Mutations in a minibinder against an archaeal TfoX N-terminal domain-containing protein

The target is a TfoX N-terminal domain-containing protein from Euryarchaeota.

Target sequence: MPFYTETESQQVREKFEEIVLPWPEVTKKKMFGSPTYSARGTIFAMLVNGGIILSQLDEAQKAALLSGTDAEYFVAHGRVIKKWVLIRIQDTGEVERFIPFIEASYHRAMK

Starting binder sequence: NRLTPKQRDDVEGDMFADLVQAGLAPEAIEPIVRKAARKYGLDGAQQAELREKAREFVRLMSR

The predicted pose of the binder on its target:
């Protein structure tokens, strides 16, 4: 079963892309059914049903998300992937709430 | 050697889950491609394409 479907996640994807695609050097590629977003050849975000995975946060940034929001480590088949933090998004209005963290992941990919 | 859109979604969804479960280890790619090939009846060209996608994904996510 794919982790992403347009049926469930199209609105969040459109809002996310409205924010990040104008940023310098951002490219989009669908990888294994999930939209992925890279800068300078490094993936900084990926969309799944239920939210946005950020893959380039440092430890302080991850801690801030995990302690201050509904974010959690991404779990696949019972395994925690500690590099990846899943931000929980229920509607498109919530995407803007996390722009500082999305930007942080992007900026680290740009380095 | 083309997968239909539905076949591609199914194959790639299975592989994504398996790659993530394997911790994105590069050595897991070949067993995962072969597992998908057995399940979906993939030919050599289809396997080669998926192998290269998996290598690229693992490399990009490990940076």
């Amino acid at each position: 079963m794919p982790f992403y479907t347009e049926t469930e996640s199209q609105q969040v994807r459109e809002k996310f892309e409205e924010i990040v695609l104008p940023w310098p050097e951002v490219t989009k590629k669908k990888m294994f059914g999930s939209p992925t977003y890279s800068a300078r050849g490094t993936i900084f975000a990926m969309l799944v049903n239920g939210g946005i995975i950020l893959s380039q946060l440092d430890e302080a940034q991850k801690a801030a998300l995990l302690s201050g929001t509904d974010a959690e480590y991404f779990v696949a088949h019972g395994r925690v992937i500690k590099k990846w933090v899943l931000i929980r998004i229920q509607d498109t209005g919530e995407v803007e709430r996390f722009i500082p963290f999305i930007e942080a992941s992007y900026h680290r990919a740009m380095k | 050697n083309r997968l239909t859109p539905k076949q591609r979604d199914d194959v790639e969804g299975d592989m994504f889950a398996d790659l993530v479960q394997a911790g994105l280890a590069p050595e897991a790619i070949e067993p995962i491609v072969r597992k998908a090939a057995r399940k979906y009846g993939l030919d050599g060209a289809q396997q080669a394409e998926l192998r290269e996608k998996a290598r690229e994904f693992v490399r990009l996510m490990s940076r």

All structures and binding changes described here are computed predictions, not measurements.

(1) The binder is changed by placing leucine at Gly13, in helix 1. What follows for predicted binding is impairment. Gly13 only grazes target Met1, Pro2 and Phe32, and the candidate cannot be placed confidently on the target. A branched side chain may crowd this spot. The starting design remains the template, the best design so far, on which each candidate is built.

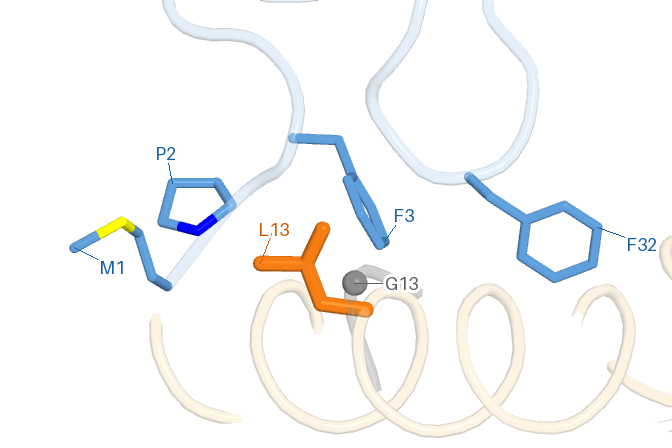
Leucine in place of Gly13 near target Met1, Pro2, Phe3 and Phe32, with the old side chain gray, the new one orange and target residues blue. These views use one predicted model apiece and draw its polar contacts as dashes; only those that persist from model to model count as bonds in the text.

(2) Bottom line on phenylalanine in place of Glu12 and alanine in place of Met15: much poorer predicted binding. Both original helix 1 residues lie against Phe32, in a target loop. Alanine offers that ring less surface than methionine, but with no reliable model of the complex, neither mutation can be singled out.

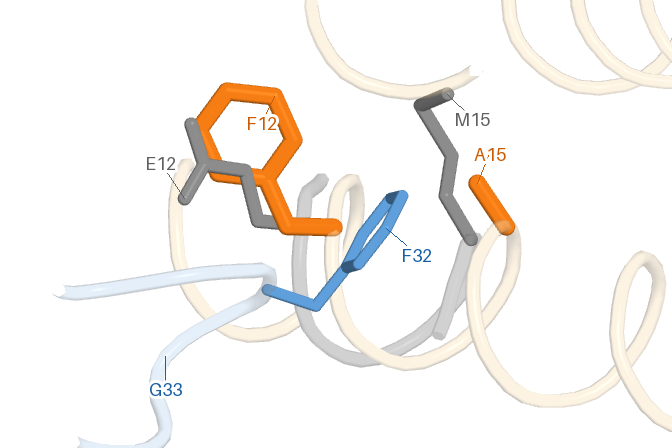
Phenylalanine in place of Glu12 and alanine in place of Met15, with target Phe32 and Gly33.

(3) Isoleucine in place of Glu12 is likely a setback. No convincing bound arrangement emerges. Glutamate can lay its methylene groups on target Phe32 while keeping its charge in water, and extra hydrophobicity is apparently no substitute.

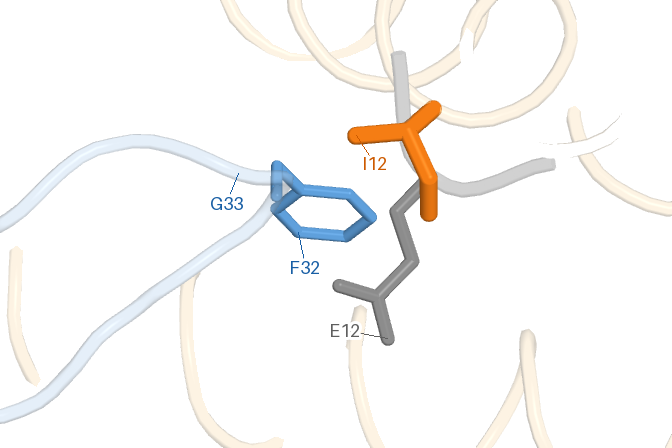
Isoleucine in place of Glu12, with target Phe32 and Gly33.

(4) Predicted affinity after arginine in place of Lys53 and histidine in place of Arg63: reduced. Lys53, in helix 3, rests on target Phe32. The binder's terminal Arg63 hydrogen-bonds to target Thr42 and the Gly41 backbone, and through its own backbone to Gln56 and Lys83. Histidine may lack the necessary reach, but the candidate's placement is uncertain and either mutation could be responsible.

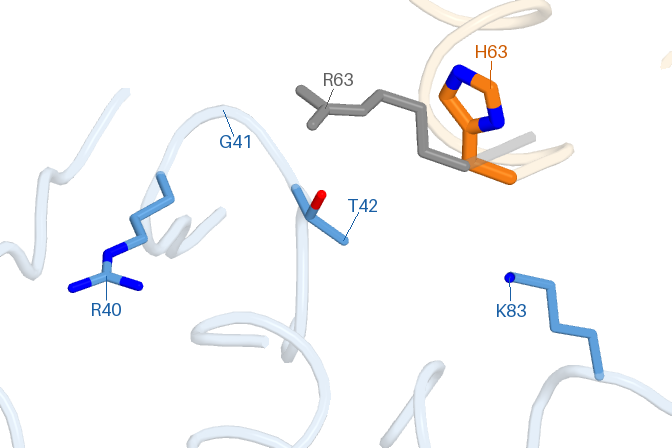
Histidine in place of Arg63, with target Arg40, Gly41, Thr42 and Lys83.

(5) The binder receives tyrosine in place of Asp9. The predicted consequence is impaired binding. Asp9, in helix 1, merely brushes target Lys30, and the candidate has no dependable pose. So slight a contact explains little, though the ring may be too bulky here.

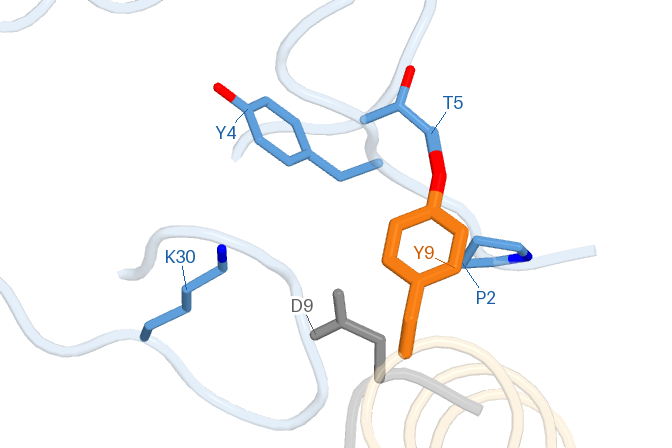
Tyrosine in place of Asp9, with target Pro2, Tyr4, Thr5 and Lys30.

(6) Bottom line on tryptophan in place of Glu56: poorer predicted binding. Glu56, in helix 3, forms a salt bridge with Lys29 and lies against Met31, both on a target strand. Tryptophan cannot pair with the lysine's charge, which plausibly explains why the complex is no longer modelled with confidence.

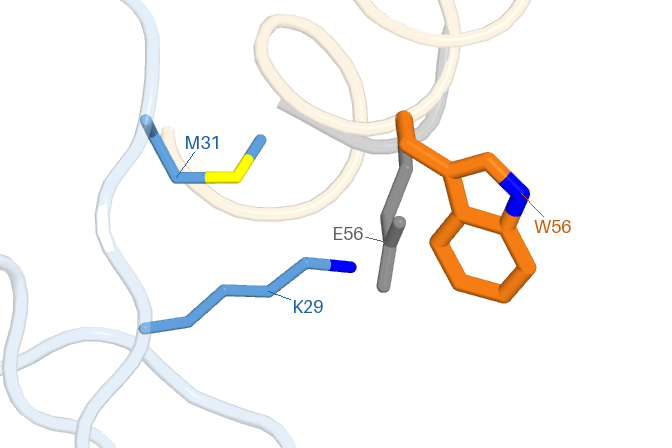
Tryptophan in place of Glu56, with target Lys29 and Met31.

(7) Glutamate in place of Arg63 is likely a step back. The binder's position becomes uncertain. Unlike arginine, a carboxylate cannot donate a hydrogen bond to the backbone carbonyl of target Gly41, so a long donor side chain seems preferable here.

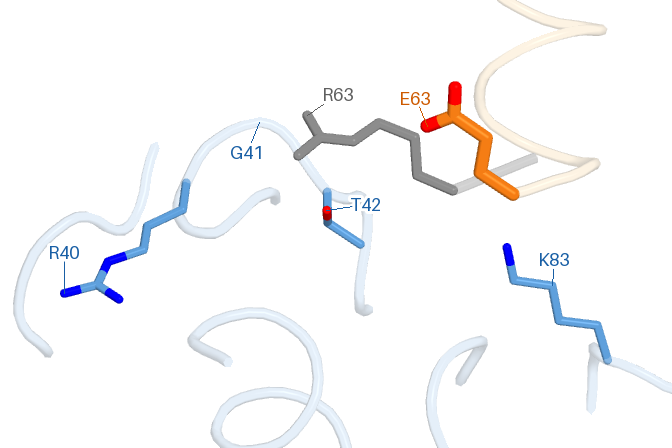
Glutamate in place of Arg63, with target Arg40, Gly41, Thr42 and Lys83.

(8) Predicted affinity after asparagine in place of Arg8 and glycine in place of Asp9: greatly improved. Neither residue at position 8 contacts the target steadily, and Gly9 only skims target Met1 and Pro2. However, binder Asp10 gains a hydrogen bond to the Met1 backbone, Gln21 meets target Arg79, and Phe16 trades target Phe32 for Phe74. Smaller side chains may let helix 1 settle differently, though the credit cannot be divided. This candidate becomes the template.

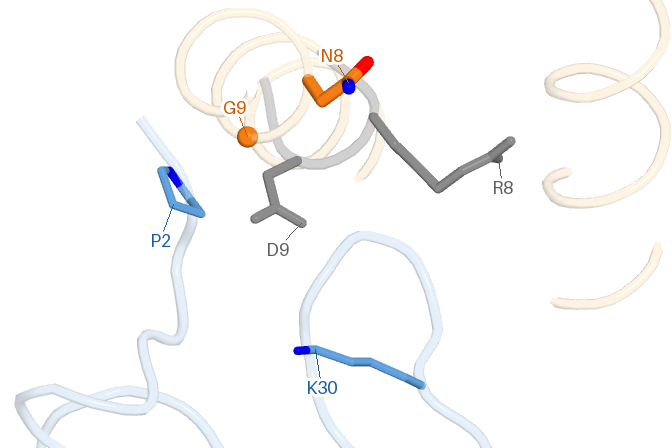
Asparagine in place of Arg8 and glycine in place of Asp9, with target Pro2 and Lys30.

(9) The binder takes arginine in place of Glu12 and phenylalanine in place of Leu60. What follows for predicted binding is severe impairment. In the template, Glu12 covers target Phe32, while Leu60, in helix 3, sits against target Met31, Gly41 and Ile43 and shares a backbone hydrogen bond with Ile43. Charge reversal or added bulk could be the cause, and no trustworthy pose is available to distinguish them.

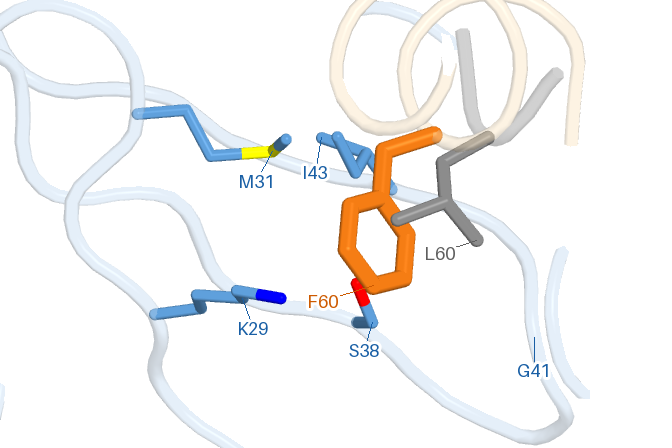
Phenylalanine in place of Leu60, laid onto the template's pose, with target Lys29, Met31, Gly41 and Ile43.

(10) Bottom line on leucine in place of Phe57: much poorer predicted binding. This helix 3 ring spans target Met31, Phe32 and Met46, whereas leucine no longer reaches Met46. Helix 1 contacts also rearrange, and binder Asp10 loses its bond to target Met1. The larger, flat side chain probably fills this hydrophobic patch better.

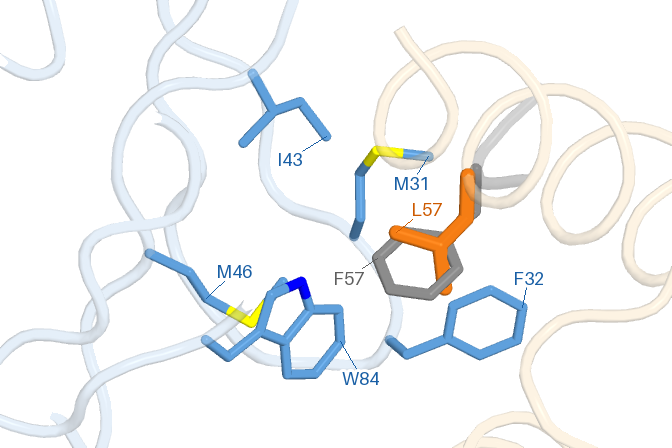
Leucine in place of Phe57, with target Met31, Phe32, Ile43, Met46 and Trp84.

(11) Tyrosine in place of Phe16, with phenylalanine in place of Met61, is likely a major setback. Phe16 lies among target Phe3, Met46, Phe74 and Trp84, and Met61, in helix 3, against Ile43, Met46 and Trp84. The candidate docks without confidence. Either a polar hydroxyl or a rigid ring replacing flexible methionine might disturb this nonpolar cluster.

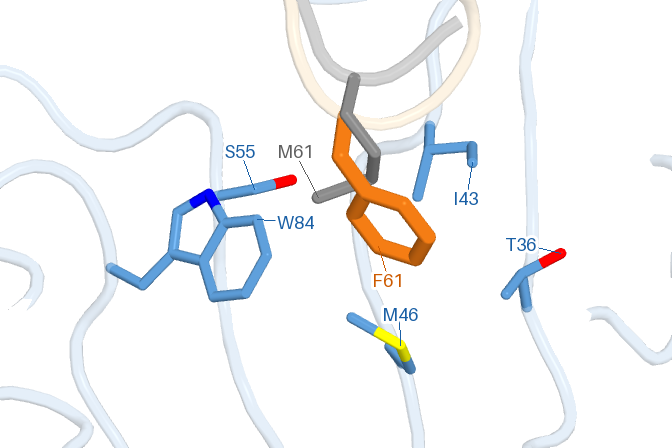
Phenylalanine in place of Met61, laid onto the template's pose, with target Ile43, Met46 and Trp84.

(12) Predicted affinity after proline in place of Met15 and phenylalanine in place of Leu24: sharply reduced. Phe24, in a binder loop, firms up leucine's marginal contact with target Trp84, but position 15 loses its hold on target Phe32. Proline also tends to break helices, making it the likelier cause, although it is not tested alone.

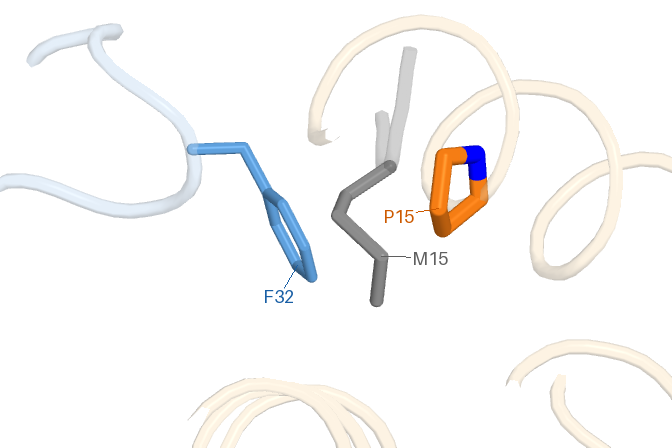
Proline in place of Met15, with target Phe32.

(13) The binder is changed by placing proline at Glu12. The predicted result is a severe loss of binding. Proline still touches target Phe32, and binder Gln21 slips off target Arg79. These contacts hardly explain so large an effect, which may reflect strain in helix 1.

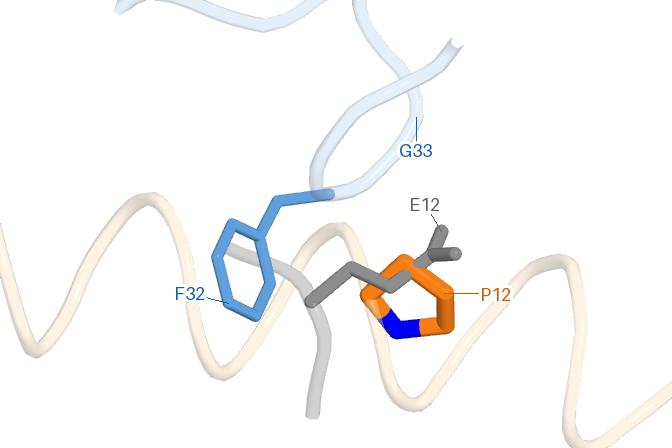
Proline in place of Glu12, with target Phe32 and Gly33.

(14) Bottom line on glutamate in place of Gln21 and leucine in place of Phe57: much poorer predicted binding. Gln21, in helix 1, leans on target Arg79 and bonds to it through its backbone, whereas Glu21 only grazes target Ala76 and His77. Leu57 again misses target Met46. Since that mutation is very costly alone, glutamate's share is unclear.

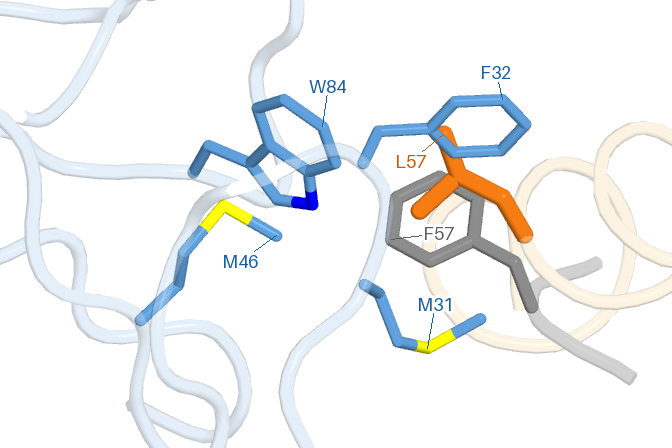
Leucine in place of Phe57, with target Met31, Phe32, Met46 and Trp84.

(15) Isoleucine in place of Phe16 is likely an improvement. It keeps target Phe3 and picks up Phe32, giving up Met46, Phe74 and Trp84. Binder Arg63 regains its backbone bond to target Lys83, while Phe57 leaves target Met46 and Leu60 loses its backbone bond to target Ile43. The contacts alone do not explain the gain, but a compact nonpolar residue may fit better between the target's rings. This candidate becomes the template.

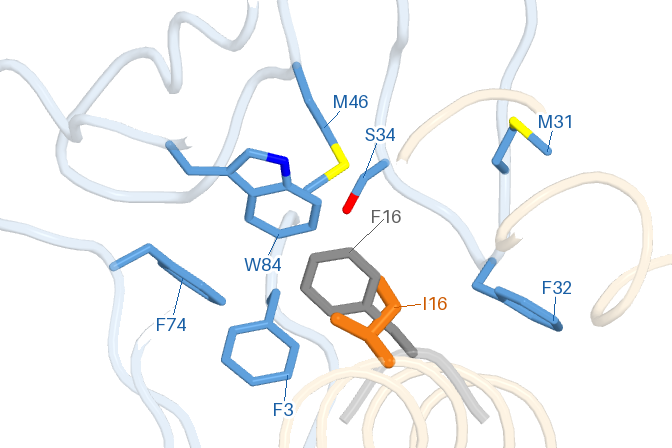
Isoleucine in place of Phe16, with target Phe3, Phe32, Met46, Phe74 and Trp84.

(16) Predicted affinity after glutamate in place of Leu60: improved. Leucine touches target Met31 and Ile43. Glutamate retains Ile43 and adds a salt bridge to target Lys29, the partner of binder Glu56 one helical turn away. This charge pairing probably outweighs the lost Met31 contact, and the candidate becomes the template.

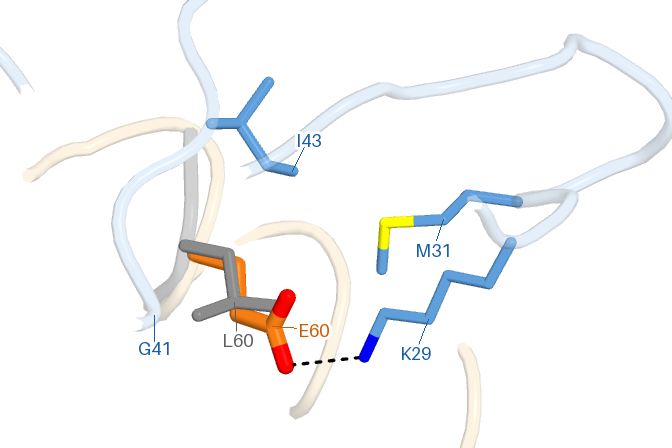
Glutamate in place of Leu60, with target Lys29, Met31, Gly41 and Ile43.

(17) The binder receives tyrosine in place of Ile16. What follows for predicted binding is severe impairment. Isoleucine nestles against target Phe3 and Phe32, whereas tyrosine yields no credible pose. The preference for isoleucine over phenylalanine, and for both over candidates carrying tyrosine, suggests that this site disfavors bulk and polarity.

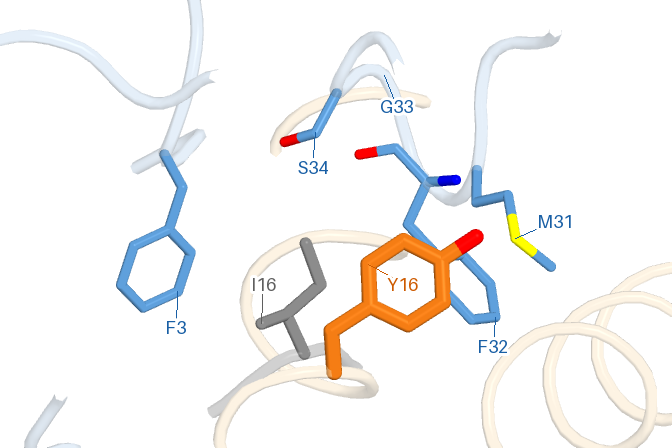
Tyrosine in place of Ile16, laid onto the template's pose, with target Phe3, Met31 and Phe32.

(18) Bottom line on phenylalanine in place of Glu12 and leucine in place of Met61: much poorer predicted binding. The binder shifts, with Phe12 reaching beyond target Phe32 to Phe3, Met46 and Trp84. Leu61 keeps target Trp84 but exchanges Ile43 and Met46 for Lys83, and binder Ile16 leaves target Phe3 and Phe32. The new ring may compete for the hydrophobic patch, though the two mutations' effects cannot be separated.

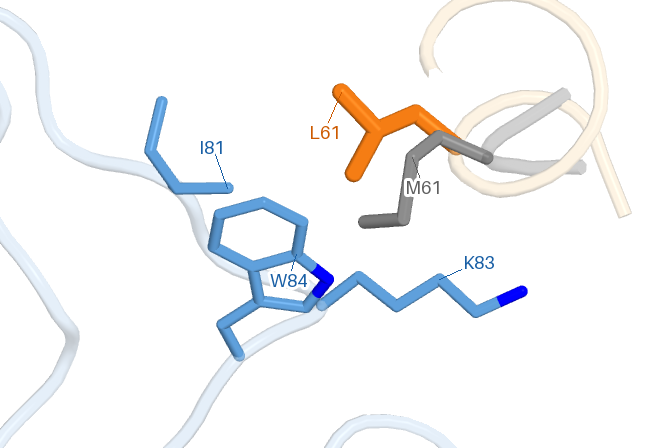
Leucine in place of Met61, with the template laid onto the new pose, beside target Ile81, Lys83 and Trp84.

(19) Leucine in place of Gly13, with histidine in place of Lys53, is likely a major setback. The binder is displaced, with Leu13 against target Phe3, Phe74, Ala76 and His77, and His53 on target Met31 rather than Phe32. Binder Ile16 and Ala17 both lose target Phe3. Leucine may push helix 1 aside, consistent with candidate 1, although histidine could contribute.

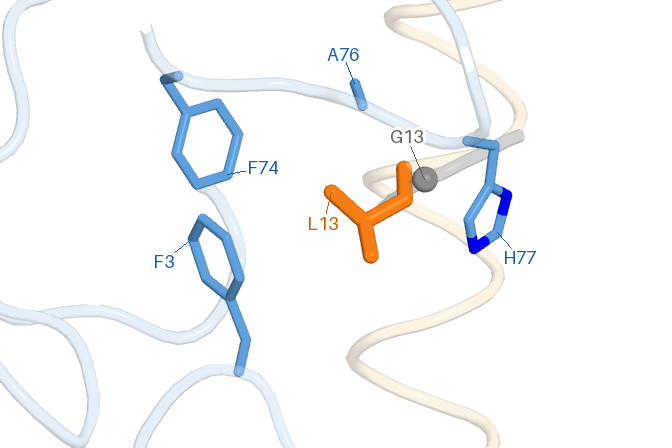
Leucine in place of Gly13, with the template laid onto the new pose, beside target Phe3, Phe74, Ala76 and His77.

The best design overall is candidate 16, carrying Asn8, Gly9, Ile16 and Glu60. Its interface is modelled confidently, and it is predicted to bind far better than the starting design.

Final binder sequence: NRLTPKQNGDVEGDMIADLVQAGLAPEAIEPIVRKAARKYGLDGAQQAELREKAREFVREMSR

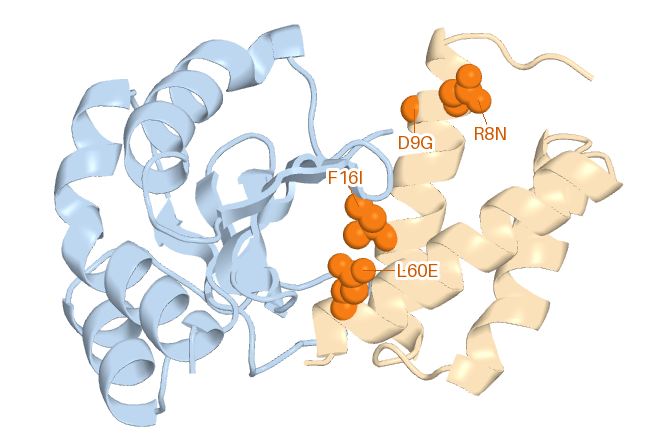
The final complex, with the target pale blue, the binder pale orange and side chains that differ from the start as orange spheres.

Against this target, the predictions favor a closely fitted hydrophobic center with polar edges. Target Phe32 is surrounded by binder Glu12, Met15, Ile16, Leu19, Lys53 and Phe57, with compact isoleucine preferred at 16 and an aromatic ring at 57. Binder Val20 and Met61 supply nonpolar cover for target Trp84. At the edges, the predictions favor glutamates at binder positions 56 and 60 facing target Lys29, arginine at 63 bonding to the target Gly41 backbone, and glycine at 13. They also favor Asn8 with Gly9, a pairing that accompanies Asp10's bond to target Met1. They disfavor replacing Glu12, bulky residues at 9 or 13, tyrosine at 16 and prolines within helix 1.